# Fitting a nanobody to a carrier domain

The site on this carrier domain-containing protein poses a problem of mixed chemistry. Its helices display leucine, valine and methionine, while the loops beside them carry acids, serines, a phenylalanine and an arginine. A binder has to cover the greasy parts without stranding polar groups or pressing like charges together.

Target sequence: MILKEQLISVIYQAIDEVNAVLPPDQQLEKSIHTVLFGESGKLDSLGLVNMIVTTEQKIEENFGIAITLADEKAMSQRNSPFRTVESLAEYIPQLITERQHA

Starting nanobody: EVQLVESGGGLVQPGGSLRLSCAASGRISGNYDTGWFRQAPGKGRELVASILWSGDTPYYPDSVEGRFTISRDNAKRMVYLQMNSLRAEDTAVYYCAAVVYVSELQKRVYWGQGTQVTVSS

Backbone model:
Amino acid sequence: MILKEQLISVIYQAIDEVNAVLPPDQQLEKSIHTVLFGESGKLDSLGLVNMIVTTEQKIEENFGIAITLADEKAMSQRNSPFRTVESLAEYIPQLITERQHA
Amino acid sequence: EVQLVESGGGLVQPGGSLRLSCAASGRISGNYDTGWFRQAPGKGRELVASILWSGDTPYYPDSVEGRFTISRDNAKRMVYLQMNSLRAEDTAVYYCAAVVYVSELQKRVYWGQGTQVTVSS
Repeated sequence: MILKEQLISVIYQAIDEVNAVLPPDQQLEKSIHTVLFGESGKLDSLGLVNMIVTTEQKIEENFGIAITLADEKAMSQRNSPFRTVESLAEYIPQLITERQHA
Repeated sequence: EVQLVESGGGLVQPGGSLRLSCAASGRISGNYDTGWFRQAPGKGRELVASILWSGDTPYYPDSVEGRFTISRDNAKRMVYLQMNSLRAEDTAVYYCAAVVYVSELQKRVYWGQGTQVTVSS
């Protein structure tokens, strides 16, 4: 069982790597309230993709689970679970459970 | 659907150059943002160049700044990555990515299959 605080830590690892390749005005704060996707976010479209794929890699490294976060269903939602660090950390366990029972 | 096909990879000596191409086909009927990612063995994918449809200035991380140049030819639906002064650490599979806006609230990300770049003496 993967805890929310473990996922937040993993997402922060992804932020560290993404910040290394972002322009200074797009660099992300390590906070549960940091906006990743949406109108108030700092990331452009390719920066968002980079954040998503980096998070996928960190999950695999930390938990041994291969997961696709850039699912069309999740990216199409009006209230995207990718909006903040916290919402993403809450969403990942649901996605893992859905993939294991599919 | 949209399909992306990369080409131009290969084996090159340190200090050499390669030009990667990404051809977009299918129902890509408008503006799209695009970029290049690379994945070295045992590592995750990382962004190495991007160019937005609405912006004129490409972006590069420090590791490739001054050596790599992204460009696009919208009439041909082509995106290019010119890689100069290649180093061993540039060895990776290079992927083209496109972000297509389906609506104001919906984006789709497309990836090519990747093209191998190997920089070795």

All structures and binding effects here are model predictions, and none is an experimental finding. Residues are numbered sequentially along each chain, without an antibody numbering scheme. Every swap is made in the binder, and each step is compared with the current lead, the best design up to that point.

## Step 1: Q106R

Set against the starting design, Q106R is predicted to bind worse. The CDR3 glutamine rests against the target's S76. Arginine gives up that contact and brings its positive charge near the target's R78, a likely repulsion with no visible compensation in this setting. The starting design remains the current lead.

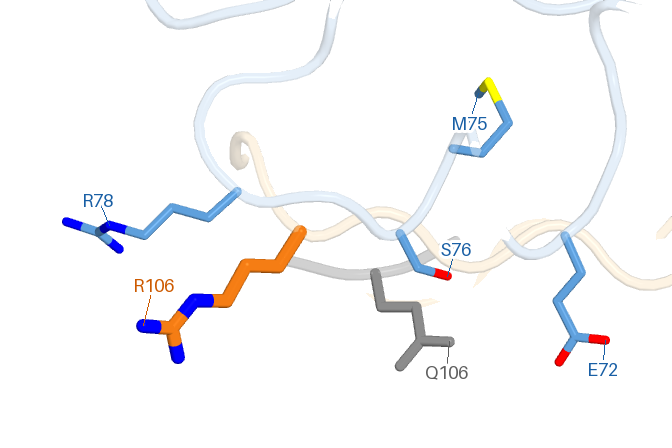
Q106R beside target E72, M75, S76 and R78, with the old side chain gray, the new one orange and target residues blue. These views use one predicted model apiece and draw its polar contacts as dashes; the discussion ignores those that don't recur across predictions.

## Step 2: D33E + S50M + L52I

If we introduce D33E + S50M + L52I, we expect looser binding. In CDR1, D33 hydrogen-bonds to the target's S45. The longer glutamate reaches the backbone of target S45 and L46 but also approaches the like-charged D44. In CDR2, M50 and I52 keep their predecessors' contacts with target L46 and D44, respectively, while binder L47 loses its backbone hydrogen bond to target N50. Repulsion or the lost bond could be responsible, and all three swaps are dropped.

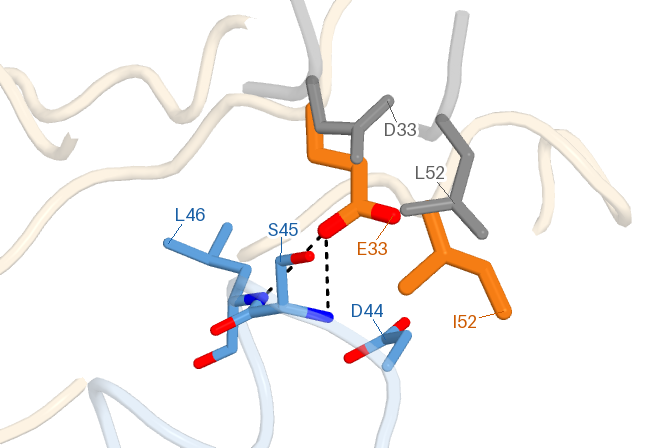
D33E and L52I with target D44, S45 and L46.

## Step 3: E104P

E104P looks like a wash in the model. This CDR3 glutamate has no consistent partner, and proline only grazes the target's E39, so little appears to be at stake. E104 stays.

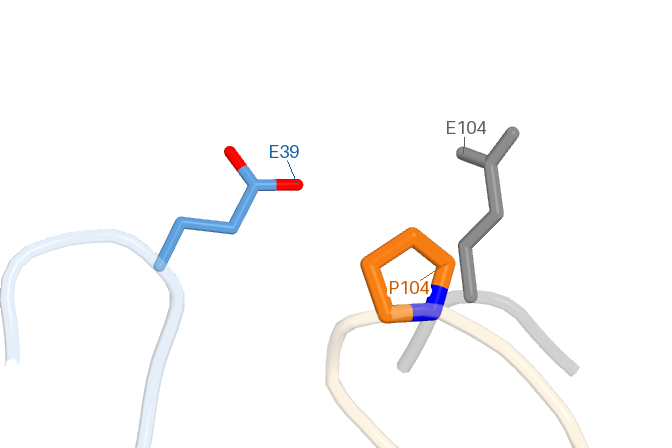
E104P near target E39, with the old binder laid onto the new pose.

## Step 4: S50L

S50L severely compromises predicted affinity. The small serine sits against the target's L46, and with leucine the complex has no reliable modelled arrangement. Two leucines would seem a natural match, so the likely obstacle is a shortage of room. Serine is kept.

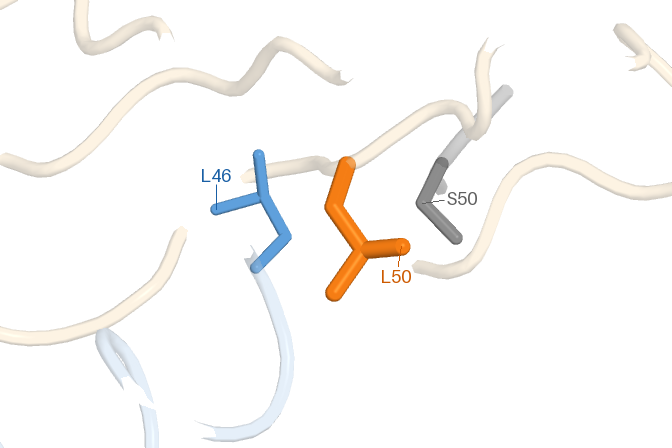
S50L beside target L46.

## Step 5: G35N + V99S + L105I

Should the binder carry G35N + V99S + L105I, its predicted affinity falls steeply. In the current lead, CDR1's G35 skims target L46, while in CDR3 V99 lies against target S45 and L105 skims R78. The variant cannot be placed with confidence, leaving no new contacts to interpret. Crowding at 35 or lost nonpolar bulk at 99 are possible causes, but neither is isolated. The set is discarded.

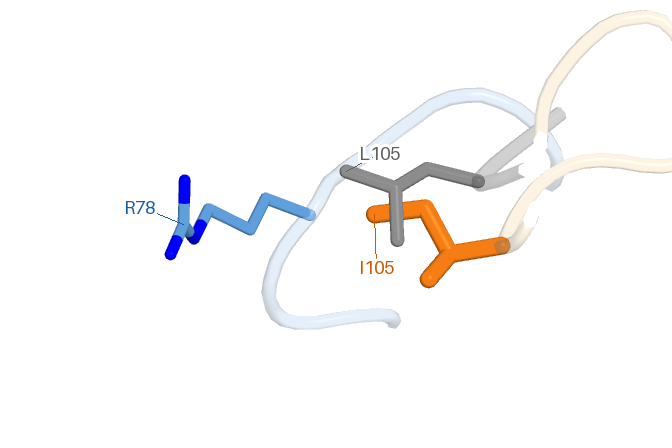
L105I near target R78, with the variant laid onto the earlier design's pose.

## Step 6: L105D + V109L

Against the current lead, L105D + V109L comes out better in predicted binding. In CDR3, V109 contacts the target's V49, and the longer leucine spans both V49 and A70. Binder V99 also gains contact with target M75. Position 105 stays peripheral, trading a brush with target R78 for one with Q77. Wider nonpolar coverage is a plausible explanation, though the swaps are not separated. Both carry forward.

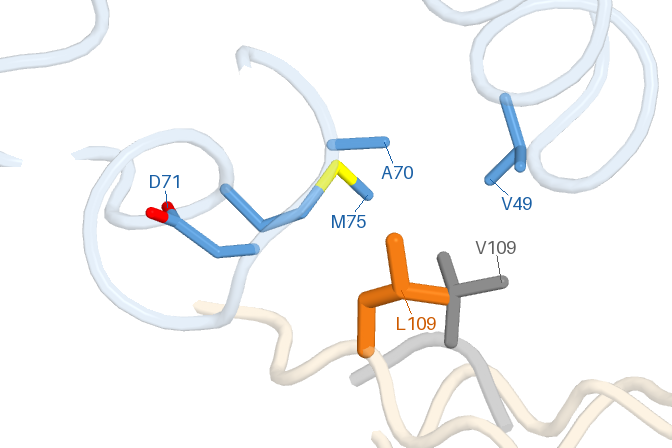
V109L among target V49, A70, D71 and M75.

## Step 7: K107L

With K107L introduced, we expect tighter binding. The CDR3 lysine leans on the target's F37, and leucine adds M75 to that contact. An uncharged, branched side chain probably suits these two hydrophobic partners better. Nearby, binder V99 shifts from target M75 to L46, Y101 meets target S45, and Q106 meets target R78. This becomes the current lead.

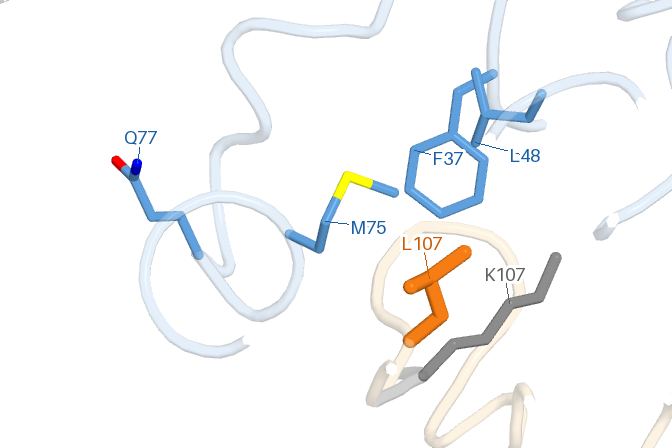
K107L with target F37, L48, M75 and Q77.

## Step 8: L52F + E104Q

L52F + E104Q looks like an even trade in predicted binding. Phenylalanine lies against the target's D44 just as leucine does. Glutamine removes the like-charge pairing that E104 now has with target E39, but makes only glancing contact with that loop, and binder V99 loses target L46. Small effects may cancel, and neither swap is adopted.

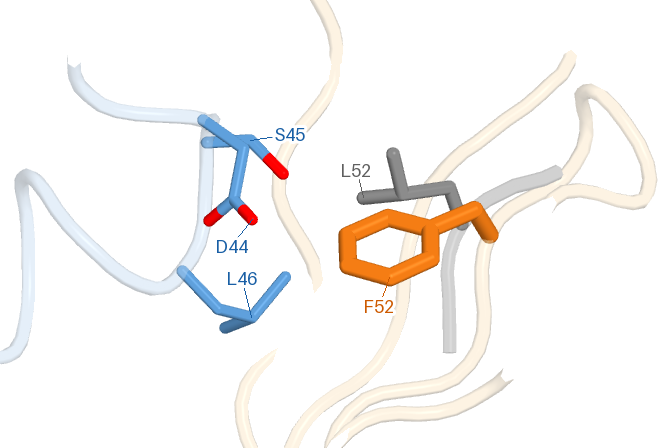
L52F beside target D44, S45 and L46.

## Step 9: Q106R

Q106R, made on the current lead, leaves predicted affinity about unchanged. Here the glutamine hydrogen-bonds to the backbone of target S76 and contacts S76 and R78. Arginine bonds to the backbones of S76 and Q77 and lies along Q77 and R78, while binder L107 gains a backbone hydrogen bond with target M75. These gains may offset the nearby positive charge of R78 and a lost salt bridge from binder R45 to target E56. The contrast with step 1 suggests that the neighboring swaps matter. Q106 stays in the lead.

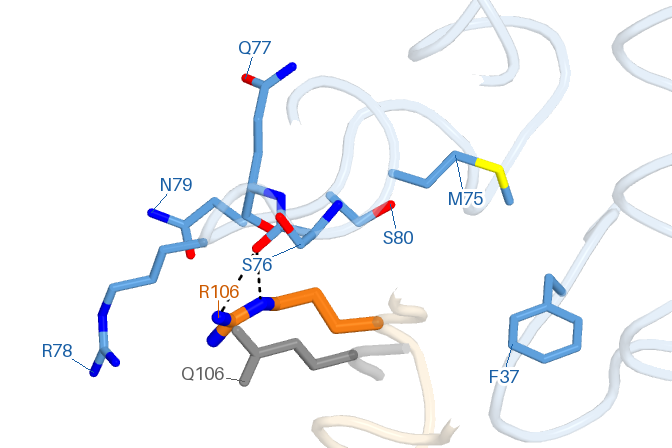
Q106R with target F37, M75, S76, Q77, R78, N79 and S80.

## Step 10: D105L + R108P + L109P

Should the binder carry D105L + R108P + L109P, its affinity is predicted to fall. L105 gains target S76, and P108 contacts target A70, D71, E72 and M75, where both old residues sat only loosely. However, L109 covers target V49, A70, D71 and M75, and proline retains only V49. The salt bridge from binder R45 to target E56 also goes. Consecutive prolines restrict the backbone and remove its hydrogen-bond donors, which may outweigh the new contacts. The lead is unchanged.

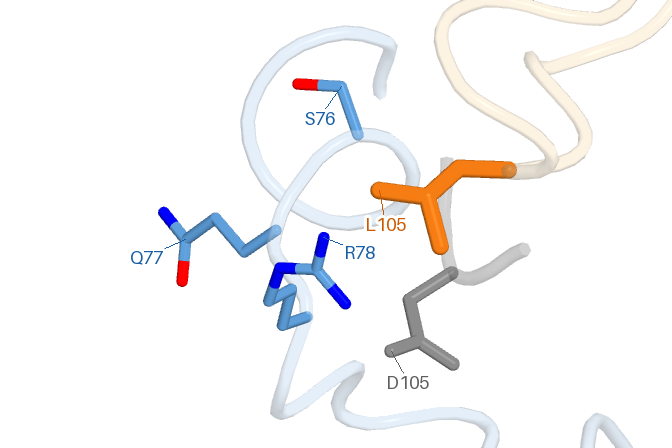
D105L near target S76, Q77 and R78, with the old binder laid onto the new pose.

## Step 11: Y110L

Y110L and the current lead are roughly equivalent in predicted binding. Either side chain at this end of CDR3 only brushes the target's E72, so the ring seems to contribute little. Binder R108 gains a salt bridge to E72 without evident benefit. Y110 is retained.

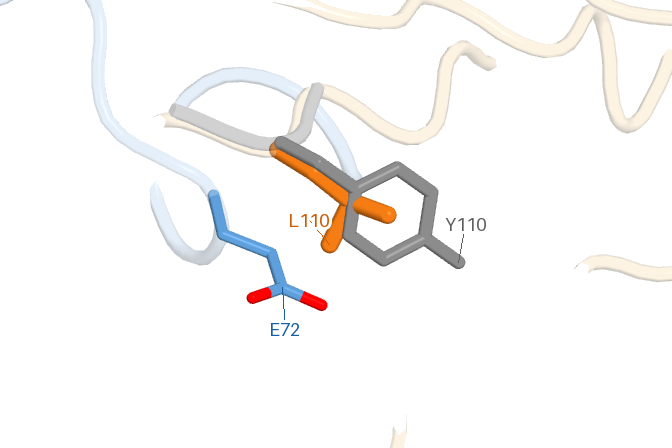
Y110L near target E72.

## Step 12: D33L + T34I + Y59I

If we introduce D33L + T34I + Y59I, we expect much looser binding. Leucine at 33 contacts target D44 and L46 but cannot make aspartate's hydrogen bond to S45. Position 34 remains marginal to target L46, and CDR2's I59 sits more firmly on target V21 than tyrosine does. Binder L47 loses both target L46 and its backbone bond to N50. The missing polar anchors are likely suspects, though blame cannot be divided. None of the swaps is kept.

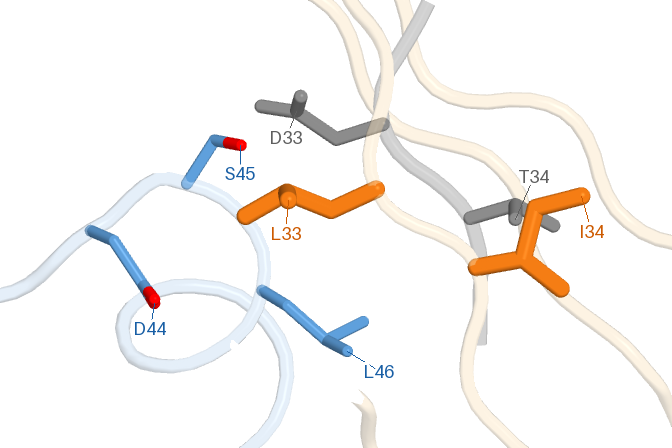
D33L and T34I with target D44, S45 and L46.

## Step 13: E104D

E104D looks neutral in the model. The shorter acid avoids the close approach to the target's E39 and just skirts target F37, G38 and E39. As in step 8, easing this repulsion brings no clear gain, so E104 stays.

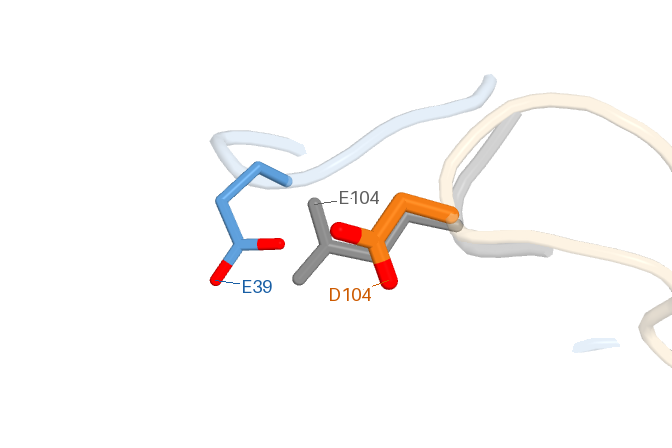
E104D near target E39.

## Step 14: V99F

V99F sharply reduces predicted affinity. Valine fits against target S45 and L46, and phenylalanine extends to V49 as well. However, the binder's framework F37 loses target L46 and N50. The ring probably acts as a wedge, making its own contacts at its neighbors' expense. Valine is kept.

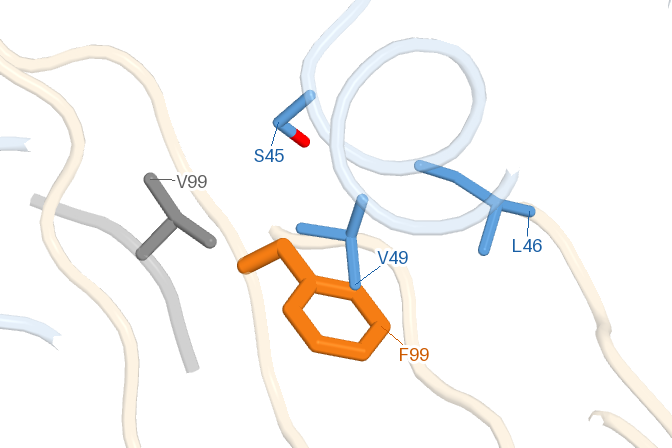
V99F against target S45, L46 and V49.

## Step 15: L52R + Y59F + L109Y

Should the binder carry L52R + Y59F + L109Y, its predicted affinity drops a long way. Despite its complementary charge, R52 loses leucine's contact with target D44 and finds no steady partner. F59 settles more closely on target V21. Y109 keeps target A70 and M75 and bonds to the D71 backbone, but gives up V49. Binder L47 also loses target L46, and the R45 salt bridge to target E56 breaks. Disrupted packing may explain the decline, and the set is dropped.

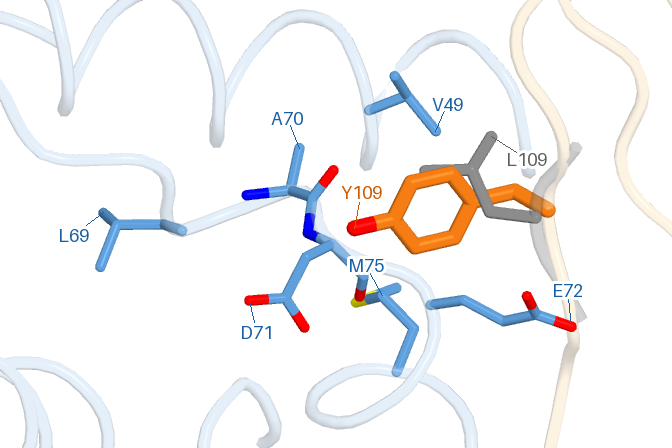
L109Y among target V49, L69, A70, D71, E72 and M75.

## Step 16: Y59F + Y101H + Q106R

Measured against the current lead in the model, Y59F + Y101H + Q106R is predicted to bind better. F59 turns a light touch on target V21 into real packing, joined by binder P61. In CDR3, H101 sits more loosely by target S45 than tyrosine does, and binder L107 gains S45 and a backbone hydrogen bond with target M75. R106 keeps the bond to the target's S76 backbone and lies along Q77 and R78, despite the like charge. Q106R alone is neutral in step 9, so the gain probably involves the other swaps or the combination. All three carry forward.

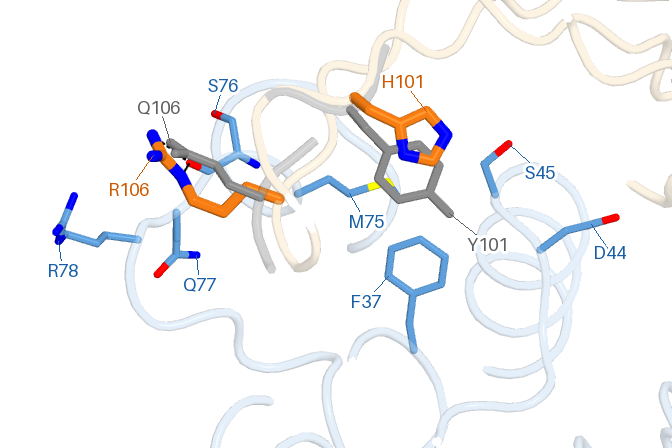
Q106R and Y101H with target F37, D44, S45, M75, S76, Q77 and R78.

## Step 17: S50T + D105E + R108Y

With S50T + D105E + R108Y introduced, we expect looser binding. T50 still contacts target L46, and E105 reaches a new salt bridge with target R83. Y108 moves to target S76, forfeiting arginine's salt bridge with E72, while binder L107 loses target S45. Those losses, or extra bulk at 50, may outweigh the new ion pair. The current lead stands.

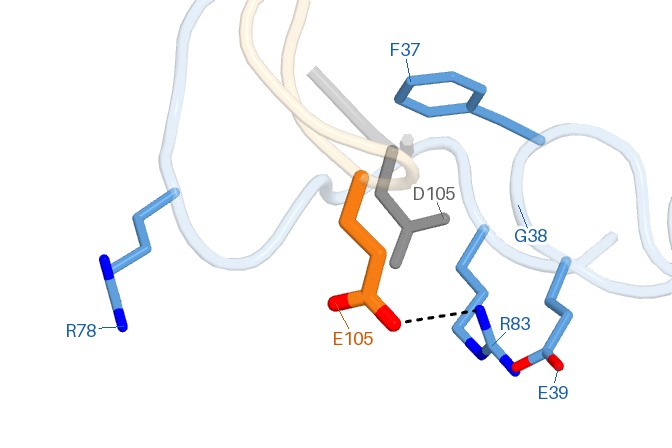
D105E with target F37, G38, E39, R78 and R83.

## What this target wants

The best design comes from step 16 and carries Y59F + Y101H + L105D + Q106R + K107L + V109L. Its interface is modelled with confidence, and it is predicted to bind far better than the start.

Final nanobody: EVQLVESGGGLVQPGGSLRLSCAASGRISGNYDTGWFRQAPGKGRELVASILWSGDTPFYPDSVEGRFTISRDNAKRMVYLQMNSLRAEDTAVYYCAAVVHVSEDRLRLYWGQGTQVTVSS

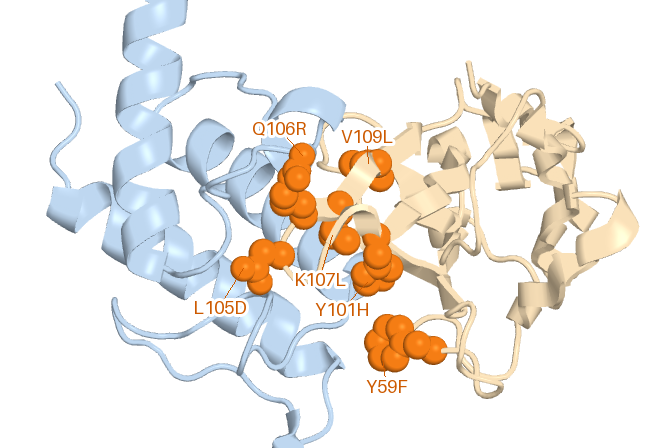
The final complex, with the target pale blue, the binder pale orange and side chains that differ from the start as orange spheres.

The predictions favor close, mostly nonpolar coverage of the target's L46, V49, N50 and V53, supplied largely by the binder's framework F37, R45, L47 and W111. CDR3 extends that surface with leucine at 107 against target F37 and M75, and leucine at 109 across target V49, A70 and M75. K107L is the only improvement isolated to a single swap. At the edge, F59 and P61 cover target V21, and L52 lies against target D44.

The favored polar contacts are binder D33 to target S45, the L47 backbone to target N50, and R106 and L107 to the target backbone at M75 and S76. R108 pairs with target E72, although gaining that bridge is no guarantee of improvement. Binder positions 104 and 110 tolerate the swaps tried, and arginine at 106 depends on its surroundings.

Above all, the predictions argue against added bulk near the target's L46, where the binder does best with serine at 50 and valine at 99. Replacing D33, or putting proline or tyrosine at 109, also accompanies weaker predicted binding, though only in combined swaps. This site favors moderately sized hydrophobic side chains that extend the contact surface while leaving the framework packing and polar anchors in place.